# Editing a minibinder against the UvrABC nuclease subunit

The target was the excinuclease UvrABC nuclease subunit from Microbacteriaceae.

Target sequence: MARPDIPAKPGVYAWFRDGECVYLGKASDLRSRLGTHLGTSLDLSRSTLRSWVAVRELNLDREYTRRRPTVTTAPQVAIVNAWLRSCELTWVVTATKEDAALLEGRLLAAYRPPINVA

Starting binder: QLVEVILALKNLKRLLKKKSGGKSSKSHHYFKIFILIALQFAKAAKSKNSRRQKSIARFLIIVLRVLIELLEEEEEEEEEEEQ

Predicted complex (target, then binder):
Amino acid sequence: MARPDIPAKPGVYAWFRDGECVYLGKASDLRSRLGTHLGTSLDLSRSTLRSWVAVRELNLDREYTRRRPTVTTAPQVAIVNAWLRSCELTWVVTATKEDAALLEGRLLAAYRPPINVA
Amino acid sequence: QLVEVILALKNLKRLLKKKSGGKSSKSHHYFKIFILIALQFAKAAKSKNSRRQKSIARFLIIVLRVLIELLEEEEEEEEEEEQ
């Protein structure tokens, strides 16, 4: 899925599935961080979101997905990416990365999305 | 969703007006964050992309609620310290 609208600015982002928030995060650069989550890398270790999806959708061992690097096959990554493509991604821009950290911390304390607490 | 956002904005405006003469750096800081996010909501409301509008509105309601809670917590602390 093309991502032409993601700005290279600090902010907070959320992933929704079936209308429910499943993952929250912050970034000093939304474009860079979301590119990691949306990438095609066979190494899942740079994204907790991608690793969690691999555990659930591929029955991979959780300890295996914690390795650095966590190397997977192209068909496995395709399944992870299809799952993520079925989600709704959104974000809000903040003026600084410190503002993003403040908001993310308060949102996590109040909302507790399942991937963040796993 | 729109009604919830409007109510959240009215509540936040009331909290910020109550502090209009105050010198609290936290209240001023939270107000700047609120303004930037409210502008992003207004921009999204003009978008033709209804899926993005729904996703942004859903997320914005949660963010505004948290900002209101932060301002209410600071107000309670200030009142306790003054008494």
């Amino acid at each position: 899925m093309a991502r032409p609208d993601i700005p290279a600015k600090p902010g907070v982002y959320a992933w929704f599935r079936d209308g429910e928030c499943v993952y929250l995060g912050k970034a000093s650069d939304l474009r860079s961080r979301l590119g990691t989550h949306l990438g095609t890398s066979l190494d899942l270790s740079r994204s907790t979101l991608r690793s969690w999806v691999a555990v659930r959708e591929l029955n991979l061992d959780r300890e295996y997905t914690r390795r650095r690097p966590t190397v997977t096959t192209a068909p496995q990554v395709a399944i992870v990416n299809a799952w993520l493509r079925s989600c709704e991604l959104t974000w809000v821009v903040t003026a600084t990365k410190e503002d993003a950290a403040l908001l993310e911390g308060r949102l996590l304390a109040a909302y507790r999305p399942p991937i963040n607490v796993a | 969703q729109l009604v919830e956002v409007i109510l959240a904005l009215k509540n936040l405006k009331r909290l910020l007006k109550k502090k209009s003469g105050g010198k609290s750096s936290k209240s001023h800081h939270y107000f700047k964050i609120f303004i930037l996010i409210a502008l992003q909501f207004a921009k999204a409301a003009k978008s033709k992309n209804s899926r993005r509008q729904k996703s942004i509105a859903r997320f914005l309601i949660i963010v505004l609620r948290v900002l209101i809670e932060l301002l209410e917590e600071e107000e309670e602390e200030e009142e306790e310290e003054e008494q």

All structures and changes in binding described here were computed, and none was measured.

## Trial 1: F34->Y and S55->A

Predicted affinity following F34->Y and S55->A turned out higher. Binder position 34, in helix 2, made no lasting target contact with either side chain. In helix 3, S55 had only grazed the target's E88 and T90, whereas alanine settled against F16 and E88. Alanine favors helices and may have suited the aromatic neighbor, though neither edit was tried alone. Both entered the baseline.

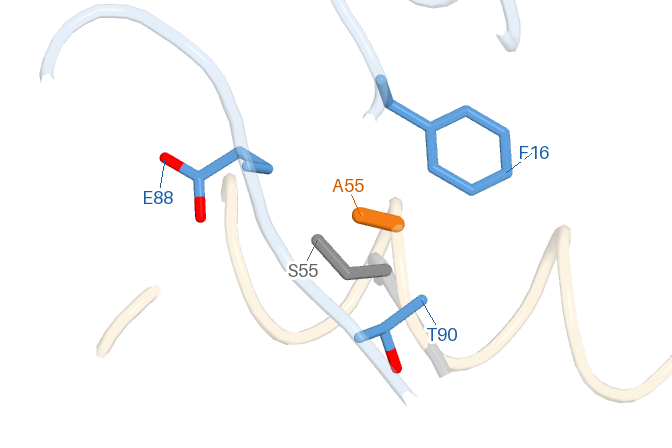
S55->A beside target F16, E88 and T90, with the old side chain gray, the new one orange and target residues blue. Throughout, dashed lines are the polar contacts of just the one model drawn; a bond that most other predictions lack is treated as absent in the text.

## Trial 2: F59->M and V63->P

Under F59->M and V63->P, the modelled interface became far weaker, with no reliable placement of the binder. F59 had nestled among target residues including V12, F16, W91 and V92, while V63 met V92, L103 and L107. Methionine lacks a flat ring and proline disrupts helices, so either could have unsettled this hydrophobic center. The baseline stood.

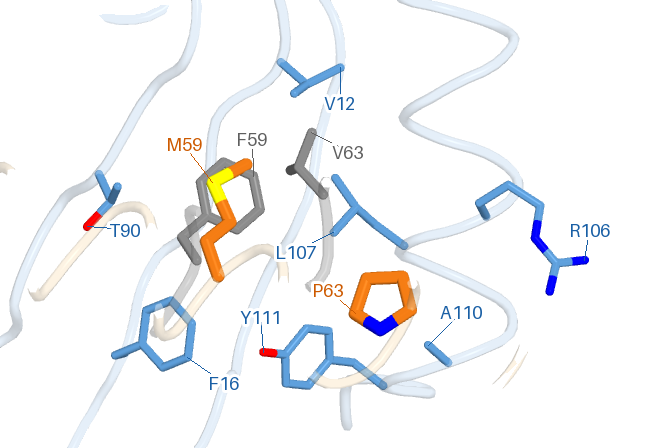
F59->M and V63->P with target V12, F16, T90 and L107.

## Trial 3: R52->K

Predicted binding with R52->K held about level. In helix 3, arginine had formed a salt bridge with the target's D5 while lying near the like-charged R3. Lysine lost the bridge and stayed near R3, suggesting that the bridge contributed little. The baseline kept arginine.

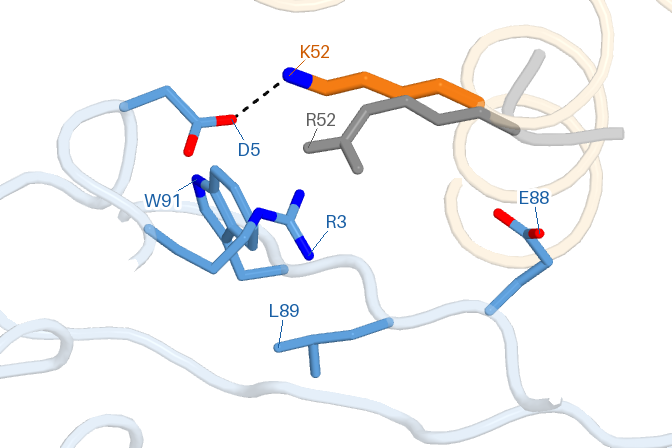
R52->K near target R3 and D5.

## Trial 4: I33->K and L36->H

Computed affinity after I33->K and L36->H came out far lower, and no dependable binding arrangement emerged. These helix 2 residues had rested on the target, I33 against D99 and L36 against V93 and T94. Lysine might seem a natural partner for D99, but the pair plausibly sacrificed useful nonpolar contact. Both were dropped.

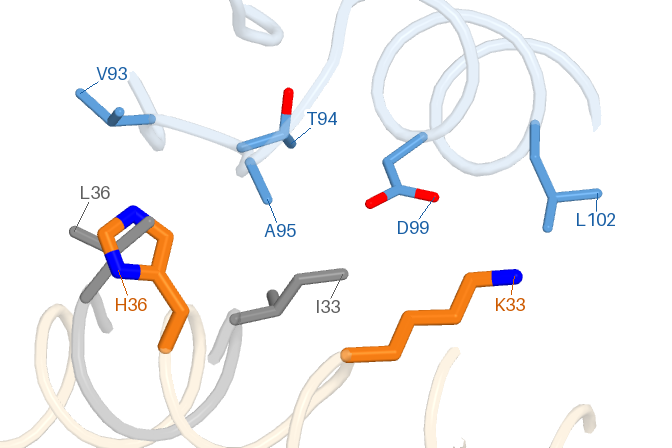
I33->K and L36->H beside target V93, T94, A95 and D99.

## Trial 5: V63->A and L67->Q

With V63->A and L67->Q, the predicted interface became neither noticeably stronger nor weaker. Alanine kept the target's V92 and L103 but lost L107. Glutamine traded leucine's contact with L103 for a hydrogen bond to the V93 backbone. The binder also shifted, and its R51 lost a salt bridge to target E88. Gains and losses may have cancelled, and the baseline stayed.

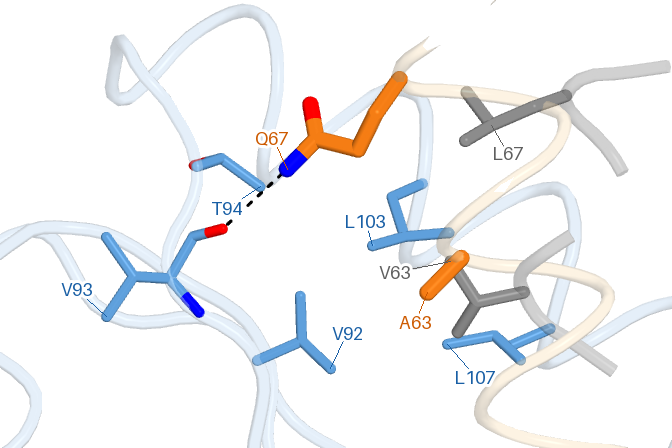
V63->A and L67->Q among target V92, V93, L103 and L107.

## Trial 6: F59->D and R65->I

Modelled binding with F59->D and R65->I worsened sharply, leaving the binder's position uncertain. R65 had merely brushed the target's Y111, whereas F59 had filled a largely hydrophobic site. Burying aspartate's charge there was the likelier problem, although the edits were not separated. Neither was kept.

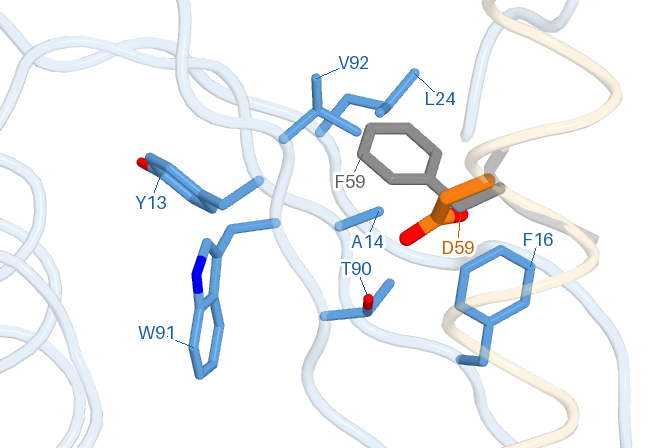
F59->D, with the variant laid onto the earlier design's pose, among target A14, F16, L24 and V92.

## Trial 7: V63->I

Predicted affinity following V63->I turned out higher. Isoleucine touched the same target residues as valine, V92, L103 and L107, so its extra carbon probably filled that nonpolar space more snugly. In helix 2, the binder's Q40 also moved its hydrogen bond from the backbone of target W91 to that of V93. I63 joined the baseline.

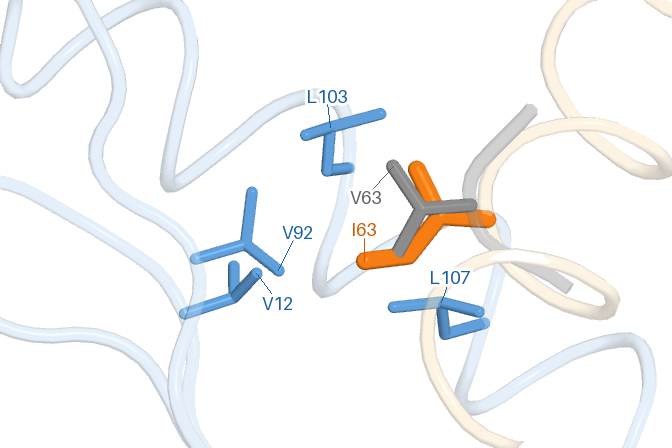
V63->I beside target V12, V92, L103 and L107.

## Trial 8: V66->I and E73->D

Under V66->I and E73->D, the computed interface became weaker. Further along helix 3, isoleucine at 66 kept the target's R106 and L107 but exchanged Y111 for L103. The shorter aspartate at 73 lost glutamate's salt bridge to R106, and the binder's Q40 switched back to the W91 backbone. Either edit could have been responsible, and both were discarded.

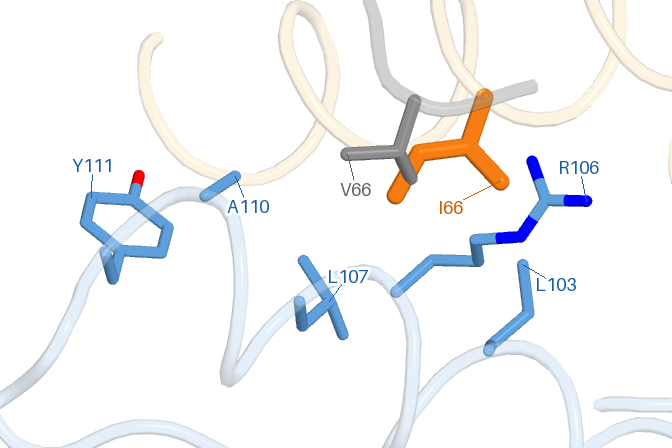
V66->I near target L103, R106, L107 and Y111.

## Trial 9: H29->Q and I62->M

Predicted binding with H29->Q and I62->M improved. In helix 2, glutamine preserved histidine's hydrogen bond to the target's D99 and also lay snugly against it. In helix 3, the longer, flexible methionine retained isoleucine's contacts with target L107 and Y111 while reaching F16 and C21. Both added contact, so either may have helped, and both entered the baseline.

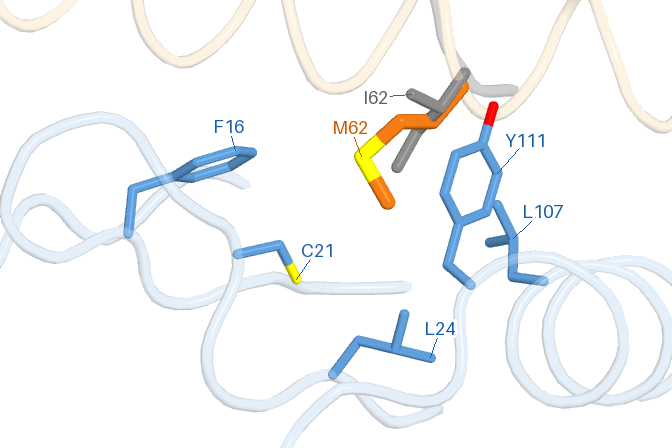
I62->M among target F16, C21, L107 and Y111.

## Trial 10: L36->N and I63->Y

Modelled affinity after L36->N and I63->Y came out lower. Asparagine gave up leucine's hold on the target's T94 and A95, only skimming W91 and V92. Tyrosine kept L103 but lost V92 and L107, and the binder's Q29 lost its hydrogen bond to D99. The ring may have been too bulky, or asparagine too polar. The baseline was unchanged.

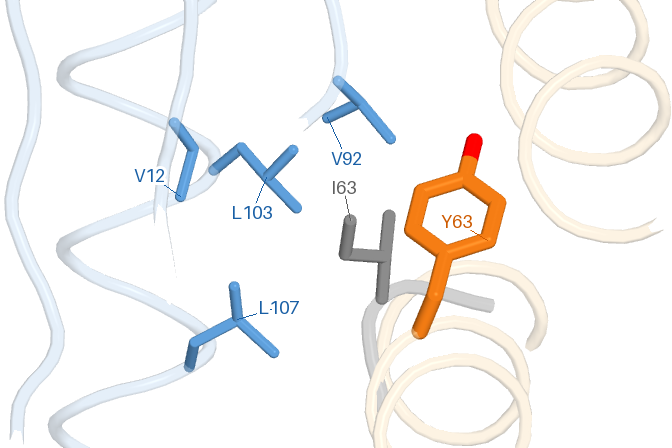
I63->Y with target V12, V92, L103 and L107.

## Trial 11: L39->E

With L39->E, the predicted interface stayed about as strong. Neither leucine nor glutamate at this helix 2 position made persistent contact with the target, which probably explains why a new charge mattered so little. The baseline retained leucine.

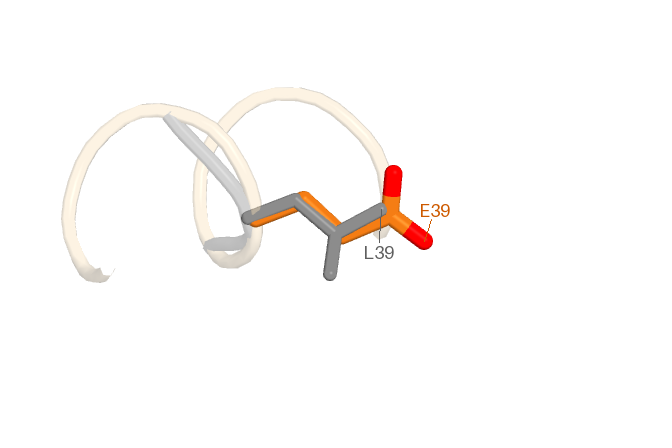
L39->E, with no target residue close enough to draw.

## Trial 12: Q40->V

Computed binding with Q40->V worsened. Glutamine had lain against the target's V92 and V93 and hydrogen-bonded to the V93 backbone, while valine retained only the V92 contact. This lone edit suggested that the target strand needs a side chain with the reach and polarity to engage its backbone. Q40 stayed.

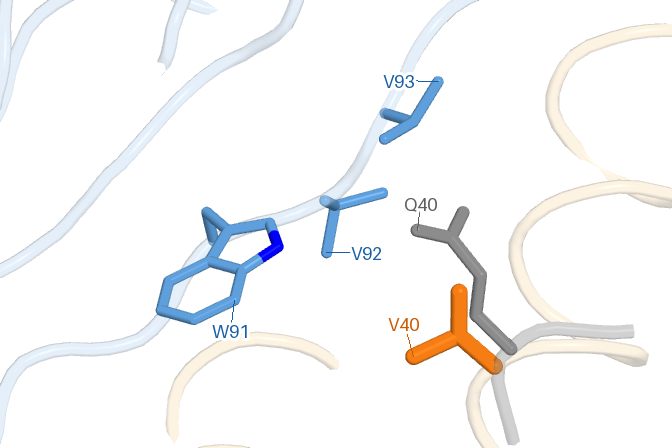
Q40->V beside target W91, V92 and V93.

## Trial 13: R58->L and R65->Q

Predicted affinity following R58->L and R65->Q turned out lower. Leucine preserved arginine's contacts with the target's F16 and G19 but could not replace its hydrogen bond to the G19 backbone. Position 65 remained at the fringe of target Y111. The missing bond was a plausible cause, though not an isolated one, and neither edit was kept.

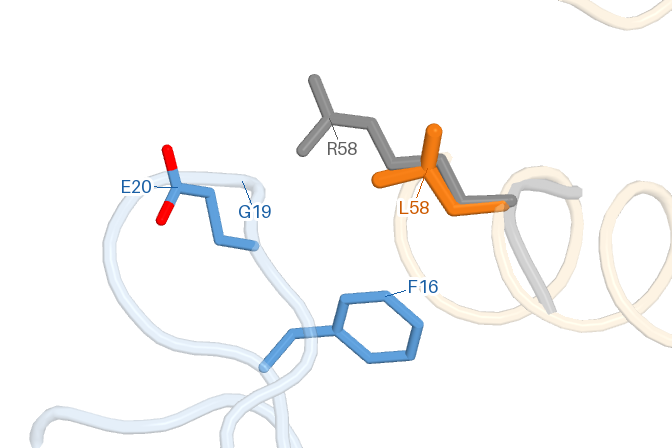
R58->L near target F16, G19 and E20.

## Trial 14: I56->K and F59->L

Under I56->K and F59->L, the modelled interface was about as strong as before. Leucine kept much of phenylalanine's site but lost the target's V12 and L107. Isoleucine at 56 had made only glancing contact, whereas lysine hydrogen-bonded to target T90 and the W91 backbone. Those bonds may have offset the smaller side chain at 59. The baseline stood.

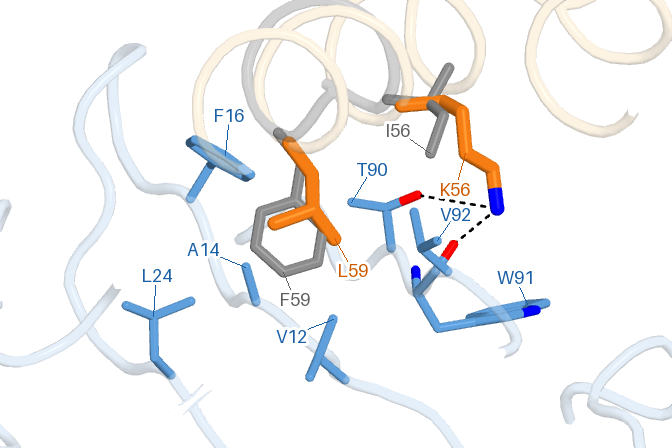
I56->K and F59->L among target V12, F16, T90, W91 and V92.

## Trial 15: I37->M and E73->I

Predicted binding with I37->M and E73->I held roughly steady. Position 37 in helix 2 still only brushed the target's V92. Isoleucine at 73 lost the salt bridge to target R106, while the binder's L60, M62 and V66 gained contacts. The bridge thus looked dispensable, making it a doubtful explanation for trial 8. Neither edit was adopted.

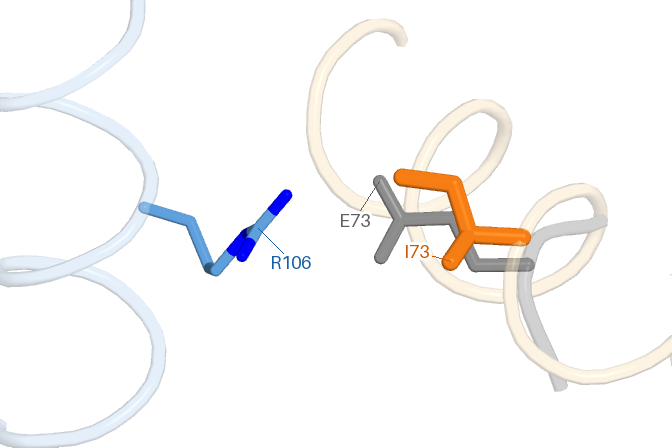
E73->I beside target R106.

## Trial 16: I33->L and R52->D

Computed affinity after I33->L and R52->D came out lower. Isoleucine had rested against the target's D99 and L103, but leucine only grazed L103, and the binder's Y30 lost touch with L102. Aspartate at 52 made no lasting contact. Since lysine had lost the D5 bridge without evident cost, poorer helix 2 fit was a reasonable suspect, though the charge reversal may also have mattered. Both were dropped.

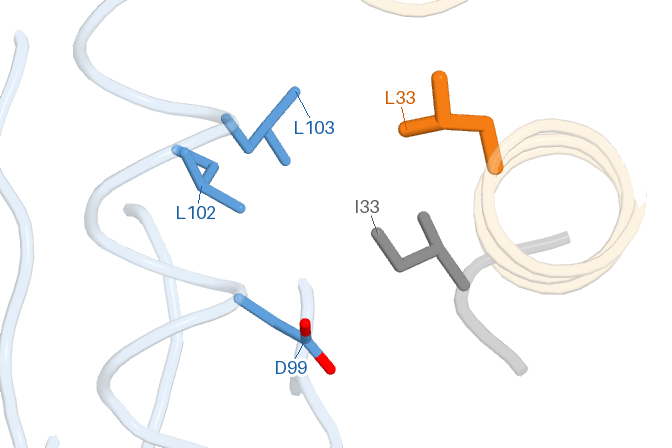
I33->L near target D99, L102 and L103.

## The final design and what this target wants

The best design was the baseline from trial 9, carrying H29->Q, F34->Y, S55->A, I62->M and V63->I. It was predicted to bind far better than the start, with a confidently modelled interface.

Final binder: QLVEVILALKNLKRLLKKKSGGKSSKSHQYFKIYILIALQFAKAAKSKNSRRQKAIARFLIMILRVLIELLEEEEEEEEEEEQ

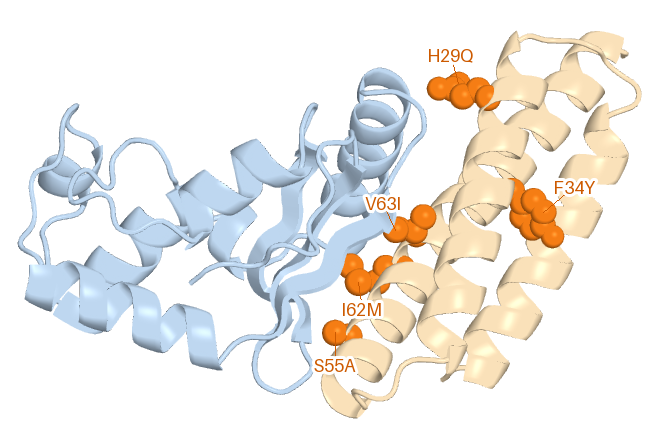
The final complex, with the target pale blue, the binder pale orange and side chains that differ from the start as orange spheres.

The predictions favored a hydrophobic center on binder helix 3: F59 against the target's strands, M62 spanning target F16 and Y111, and I63 among target V92, L103 and L107. Isoleucine's advantage over valine at 63 was the only gain traced to a single edit. Leucine was tolerated at 59 alongside K56. The binder's V66, L67 and L70 extended this face along the target's helix.

Around that center, the predictions favored nonpolar I33 and L36, a small alanine at 55, and long hydrogen-bonding side chains: Q29 to target D99, R58 to the G19 backbone and, most clearly, Q40 to the V93 backbone. Salt bridges from binder positions 52 and 73 appeared less important.

The predictions argued against valine at 40 and, on the evidence of paired edits, against aspartate at 59, proline or tyrosine at 63, and polar replacements at 33 and 36.